# Nanobody changes against a VRR-NUC domain-containing protein

The surface the nanobody covers on this VRR-NUC domain-containing protein, from Candidatus Fonsibacter lacus, is mostly β-strand, bordered by loops and parts of helices.

Target sequence: MRYAKRRDNNHAEIVAALRKTGFEVIDFASAGHDIPDLLAIKPLRDGVAWAVWVEVKAKGGRLSDGQKRFQAIFQPRGEWYEARDAEEAVATLQAMYLKALHTEECV

Starting nanobody (VHH): QVQLVESGGGLVQAGGTLKLSCAASGSISSFFLMAWYRQAPGKQRELVASITSTGETEYADSVKGRFTISKDNAENTLYLRMNSLKPEDTAVYYCKAYRLRYGILYYYWGQGTQVTVSS

The two are predicted to dock like this:
């Protein structure tokens, strides 16, 4: 069934879109671990970057208990995002990055 | 402050093996991710391999099955074992470490070690 392959390719589309807009993306997509699928990274200043954990979910996907525990730690810090769509992920992460950049420029 | 120092580069014939080391000045157990990057002349720096604090690894497609990343927390050292080397693997190889503290990613680069693979 070829259509399942296309539906499950949002991961690759999200990675490509983020990289195209200037994010460094580290892809951890291995089955059986609780860390999110991706770490998206963008420089703030020398030796320092903004980073956000990105959990990629297909249509209808749910967070596991381990993923929920990870979310509970990092989401309140603005360090976690659940992505289901490449265009939305780019827009959201760019907005989050710009907010972080503005905060870093404040003394 | 963390310093990373790479070693183990050199000249090797195609098909050969090298093992790179990256010695850290402090405990590597505090890094959630360590990685090897490389930069060939005239090209952008690219990720080669990464390892998480819990041992999960990832590799660039061009090196899968030939390269192995590992670390030794007791020796505070990251390794890259490179087998079946090709001229295309010629580059400066860099160690990178990542630490996340209070919502901010800190990262540290080594100075690099040259790997040259002759045909």
């Amino acid at each position: 069934m070829r259509y399942a392959k296309r539906r499950d390719n949002n991961h690759a589309e999200i990675v490509a879109a983020l990289r195209k807009t200037g994010f460094e993306v580290i892809d951890f997509a291995s089955a059986g671990h609780d860390i999110p699928d991706l770490l998206a990274i963008k420089p703030l200043r020398d030796g320092v970057a903004w980073a956000v954990w990105v959990e990629v979910k297909a249509k209808g996907g749910r967070l596991s208990d381990g993923q929920k525990r990870f979310q509970a730690i990092f989401q309140p810090r603005g360090e976690w995002y659940e992505a289901r769509d490449a265009e939305e992920a780019v827009a959201t992460l760019q907005a989050m990055y710009l907010k972080a950049l503005h905060t870093e420029e404040c003394v | 402050q963390v310093q990373l120092v790479e070693s183990g580069g050199g000249l090797v014939q195609a098909g050969g093996t090298l093992k790179l080391s990256c010695a850290a000045s402090g405990s590597i157990s505090s890094f959630f991710l360590m990685a090897w990057y490389r930069q060939a002349p005239g090209k952008q720096r690219e990720l080669v391999a990464s390892i998480t604090s819990t041992g999960e690894t990832e590799y660039a497609d061009s090196v899968k099955g030939r390269f192995t990343i590992s670390k030794d927390n007791a020796e505070n050292t990251l390794y890259l074992r490179m087998n079946s080397l090709k001229p295309e693997d010629t580059a400066v190889y860099y160690c990178k470490a990542y630490r996340l503290r209070y919502g901010i990613l800190y990262y540290y680069w080594g100075q690099g070690t040259q790997v040259t693979v002759s045909s």

Numbering is sequential along each chain and follows no antibody scheme. All structures and outcomes here are computed, and none is measured. Each mutant is compared with the parent sequence, the best design up to that point. The starting nanobody has no reliably modelled position on the target.

## I to R at position 104, Y to D at 106, Y to A at 107

This CDR3 mutant ranks lower than the parent sequence. It trades large hydrophobic side chains for charged or small ones, but neither design docks reliably, so contacts offer no explanation.

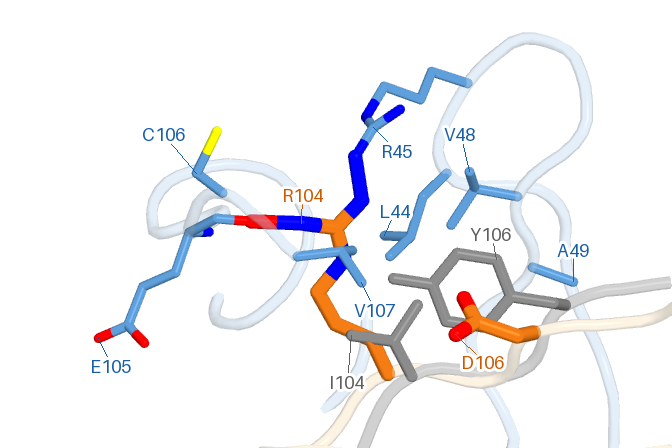
Changes at 104 and 106 near target L44, V48 and A49, with old side chains gray, new ones orange and target residues blue. In every panel, a dashed line is a polar contact in that particular model; the text goes by what most predictions agree on, which may be fewer bonds.

## F to W at position 32, L to F at 33, Y to H at 107

Computed binding goes down. CDR1 gains bulk and CDR3 takes a smaller, more polar ring, yet the placement stays uncertain and no single change can be blamed.

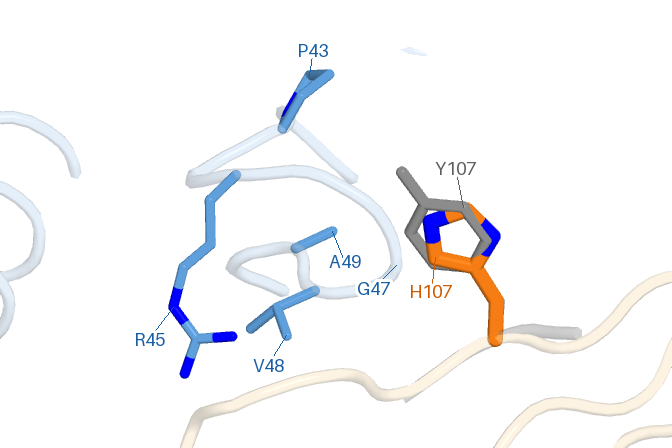
Y to H at position 107, near target G47, V48 and A49.

## S to Q at position 50

The mutant ranks about level with the parent sequence, which stays. A longer polar side chain in CDR2 does not settle where the nanobody sits.

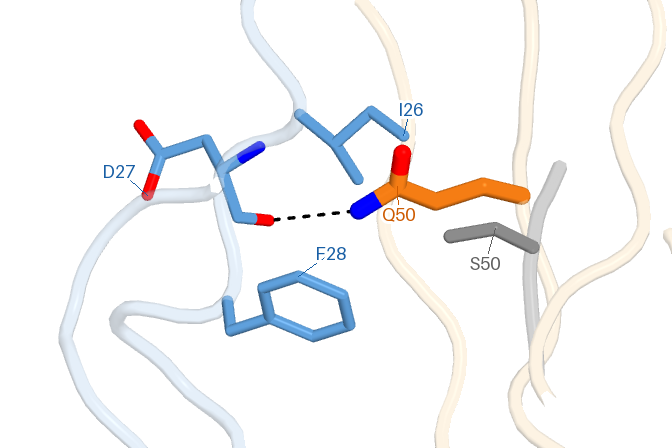
S to Q at position 50, near target I26, D27 and F28.

## L to R at position 33, S to V at 50, Y to R at 98

Together these are predicted to impair binding. CDR1 and CDR3 each gain a positive charge, with no dependable complex to interpret.

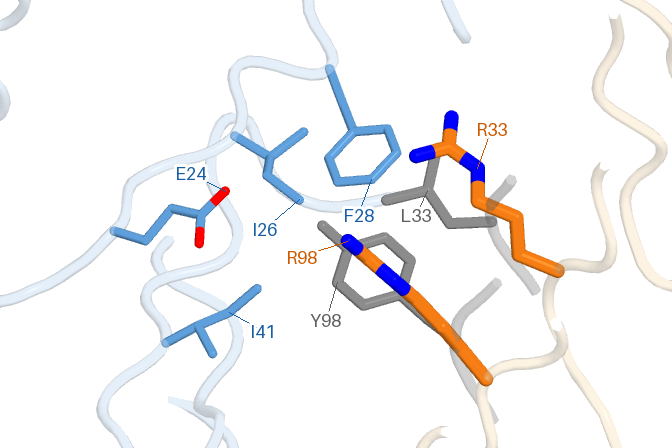
Arginines at 33 and 98, near target E24, I26, F28 and I41.

## L to R at position 100

This change is predicted to improve binding and is carried forward. The nanobody now docks with confidence, and R100 in CDR3 forms a salt bridge with target E79. Leucine cannot pair with that acidic loop residue, so the new charge plausibly anchors CDR3.

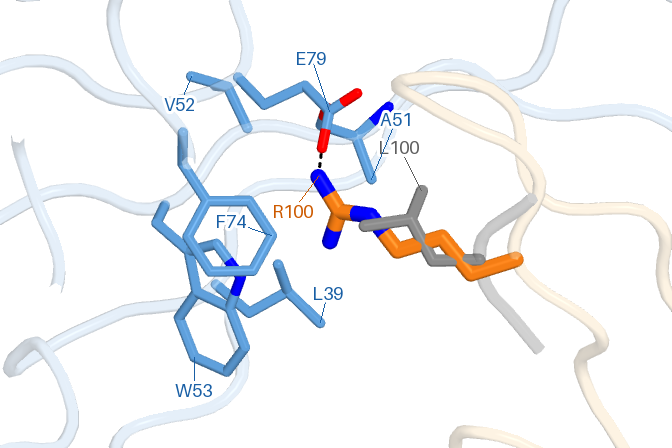
L to R at position 100, near target W53 and E79.

## I to L at position 104

Computed binding holds steady, and the change is not kept. In CDR3, isoleucine grazes target L44, V48, A49, W50 and C106, whereas leucine rests against V48. Nanobody L33 also gains packing with target I26. Either aliphatic shape seems acceptable.

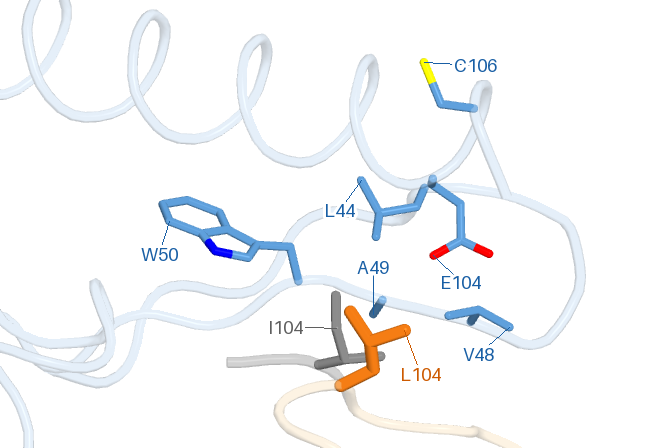
I to L at position 104, near target L44, V48 and W50.

## Y to E at position 107

The mutant scores below the parent sequence. Y107 in CDR3 hydrogen-bonds to the backbone of target G47 and lies against G47, V48 and A49. With glutamate, the docking becomes unreliable, probably because a charged side chain cannot replace the ring on this nonpolar stretch.

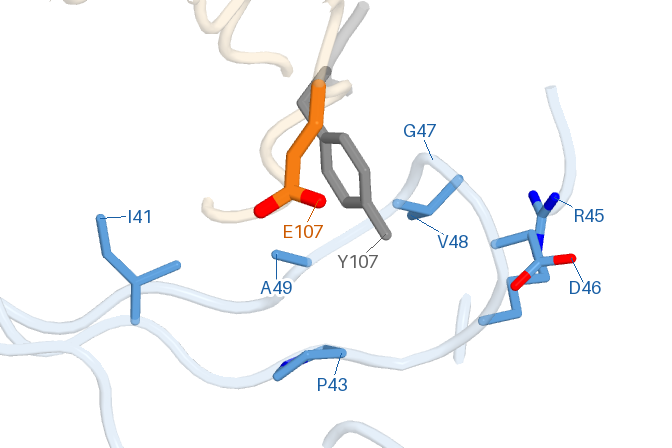
Y to E at position 107, near target G47, V48 and A49.

## Y to D at position 102, I to R at 104, Y to D at 107

Computed binding goes down, and the placement is no longer trustworthy. In the parent sequence, Y102 leans on target R77, I104 brushes a largely hydrophobic patch and Y107 covers target G47 to A49. An acid at 107 echoes the previous mutant, though any of these charges could contribute.

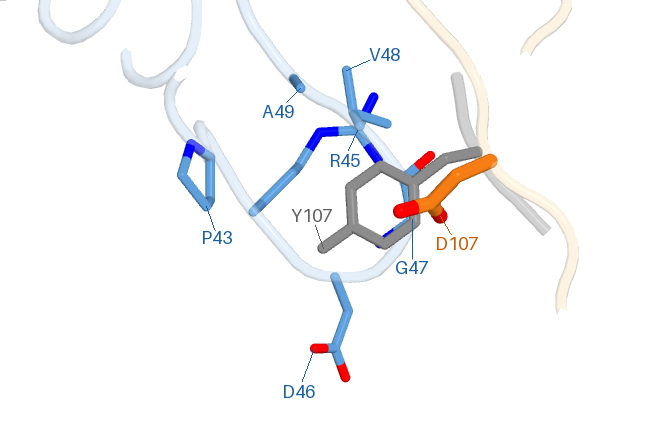
Y to D at position 107, near target D46, G47 and V48.

## F to S at position 32

This CDR1 mutant ranks lower. F32 packs against target L39 and W53, while the serine version has no dependable complex. Serine is probably too small and polar to cover that hydrophobic pair.

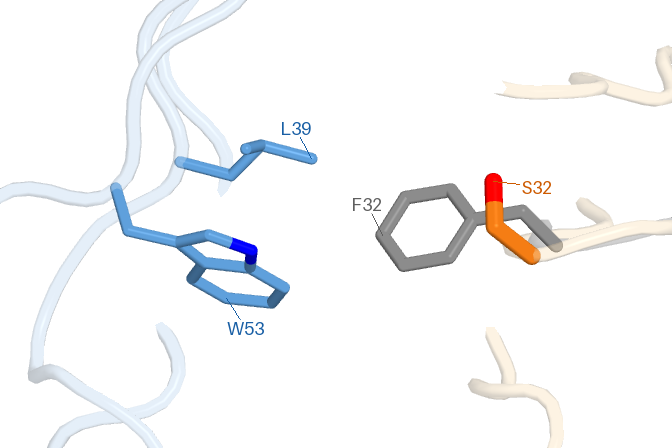
F to S at position 32, near target L39 and W53.

## E to L at position 56

The ranking is essentially unchanged, so glutamate stays. In CDR2, E56 touches target A31 and I35. Leucine retains only A31, while nanobody L33 picks up target I26. The charge at 56 appears dispensable.

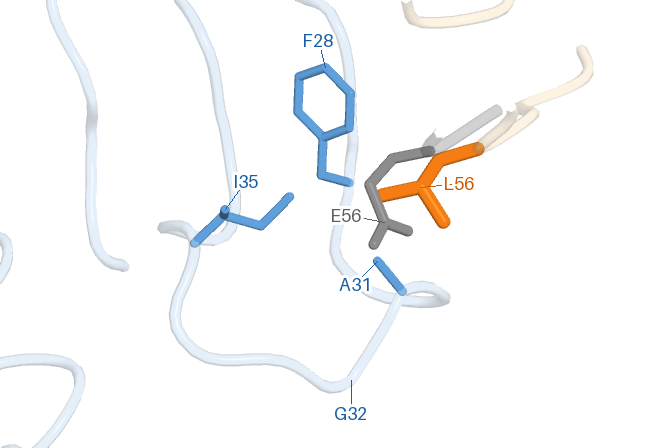
E to L at position 56, near target A31 and I35.

## T to S at position 52, E to I at 56, Y to L at 98

The mutant scores far below the parent sequence and cannot be placed reliably. Beforehand, T52 packs on target F28, E56 meets A31 and I35, and Y98 hydrogen-bonds to E24 while lying against I41. Losing the threonine methyl or the tyrosine's ring and hydroxyl could matter, but the effects are not separated.

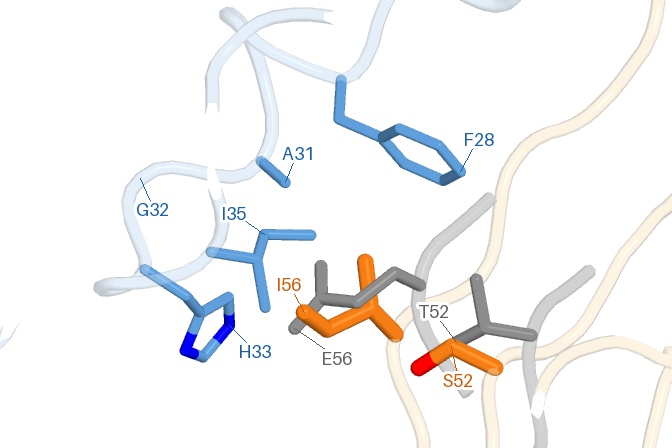
Changes at 52 and 56, near target F28, A31 and I35.

## E to Y at position 58

Computed binding goes up sharply, giving a new parent sequence. In CDR2, glutamate sits against target D27, itself an acid. Tyrosine keeps that contact and extends onto I26, so it likely adds hydrophobic packing while relieving repulsion. The gain comes even though nanobody R100 now lies close to the like-charged target R77.

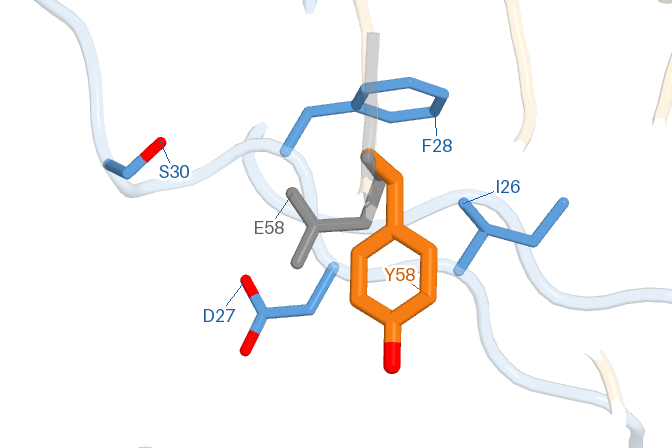
E to Y at position 58, near target I26, D27 and F28.

## S to G at position 50, Y to G at 102, G to P at 103

The combination ranks higher, and all three changes are carried forward. S50 only skims target I26 and F28, and glycine there makes no lasting contact. Position 102 stays marginal, brushing target E79 as tyrosine, and R77 and E79 as glycine.

Proline at 103 gives up glycine's backbone hydrogen bond to target E79, keeps the one to A51, and adds packing against W50 and E79. Its ring may also stiffen CDR3, although no mutant isolates its contribution.

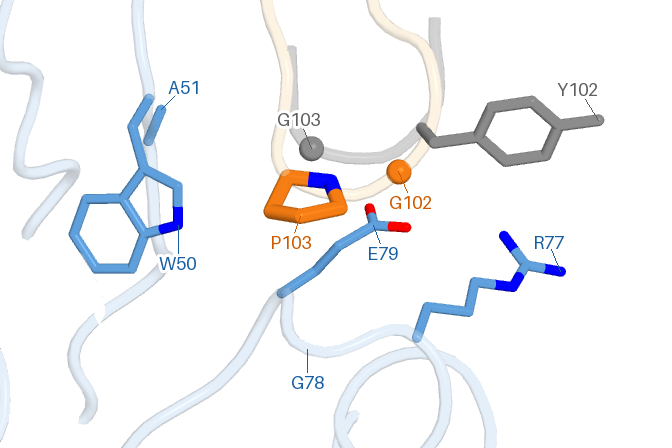
Changes at 102 and 103, near target W50, A51, R77 and E79.

## Y to R at position 58

Arginine is predicted to impair binding. In the current parent sequence, Y58 lies across target I26 and F28. R58 packs on D27 and F28 and hydrogen-bonds to the D27 backbone, but loses I26. Glutamate also misses I26, suggesting that covering it matters more than offering either charge.

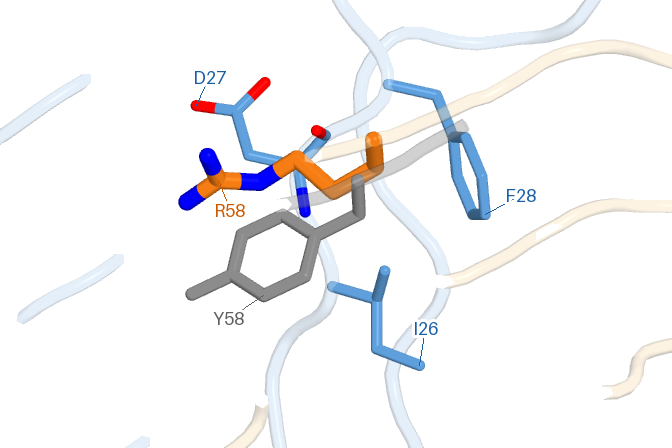
Y to R at position 58, near target I26, D27 and F28.

## L to A at position 33, I to R at 104, Y to W at 107

Computed binding goes down steeply, and the docking turns uncertain. L33 and I104 make only light contacts, with target residues including I26 and I41 for the former and V48 and W50 for the latter. Y107 hydrogen-bonds to target G47 and packs alongside it. Less bulk at 33, a charge at 104 or a larger ring at 107 might each disturb the fit.

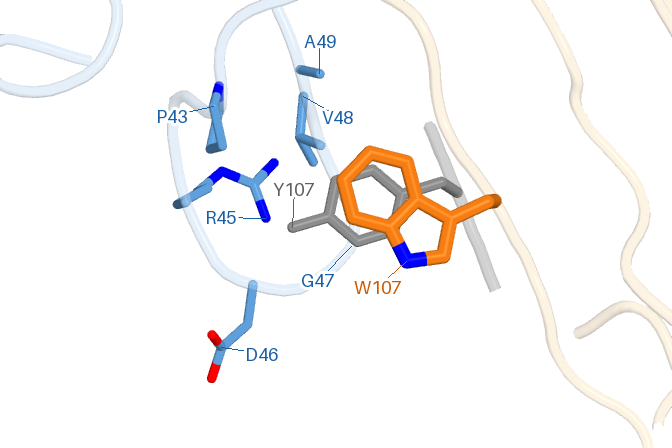
Y to W at position 107, near target G47, V48 and A49.

## F to H at position 32, E to Y at 56, Y to E at 98

This mutant ranks far lower and lacks a credible placement. In the parent sequence, F32 covers target L39 and W53, E56 meets F28 and I35, and Y98 rests on I41. More polar groups at 32 and 98 plausibly suit those hydrophobic partners poorly, but the shares of the three changes are unknown.

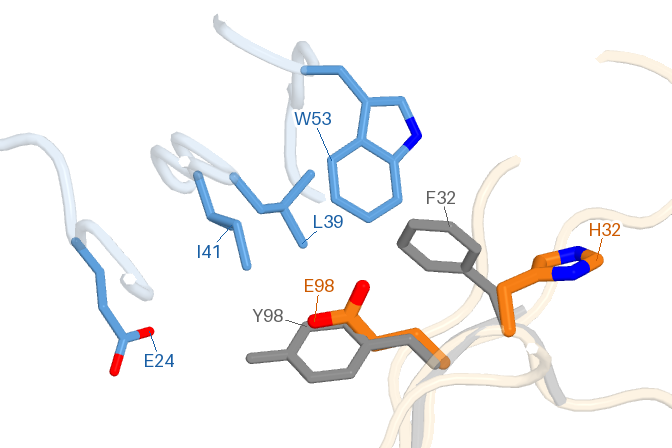
Changes at 32 and 98, laid onto the earlier design's pose, near target E24, L39, I41 and W53.

## The resulting nanobody

The best design carries S to G at position 50, E to Y at 58, L to R at 100, Y to G at 102 and G to P at 103. It ranks far higher than the start, with a confidently predicted interface.

Final sequence: QVQLVESGGGLVQAGGTLKLSCAASGSISSFFLMAWYRQAPGKQRELVAGITSTGETYYADSVKGRFTISKDNAENTLYLRMNSLKPEDTAVYYCKAYRRRGPILYYYWGQGTQVTVSS

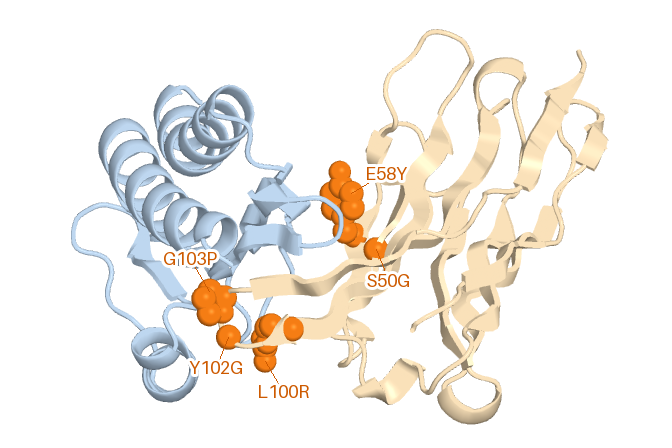
The final complex, with the target pale blue, the nanobody pale orange and changed side chains as orange spheres.

## What this target wants from a binder

The predictions favor hydrophobic coverage of the strands, with a few well-placed polar contacts. Single changes support arginine at nanobody position 100 for target E79, tyrosine at 58 for I26 and F28, phenylalanine at 32 for L39 and W53, and tyrosine at 107 for G47 to A49.

CDR3 also pairs backbone to backbone with the target: P103 with A51, L105 with A49 and Y107 with G47. The nanobody's Y98 and L105 cover target I41, its Y106 meets V48, and its T52 and E56 meet F28. From the framework, Y37 hydrogen-bonds to target E24 and L47 packs on I26. Support for these side chains comes from modelled contacts or combined changes only.

Leucine appears tolerated at 56 and 104. The predictions argue against serine at 32, glutamate at 107, and glutamate or arginine at 58. Charge looks most useful where it pairs with an opposite charge, and risky where it replaces a ring on hydrophobic surface.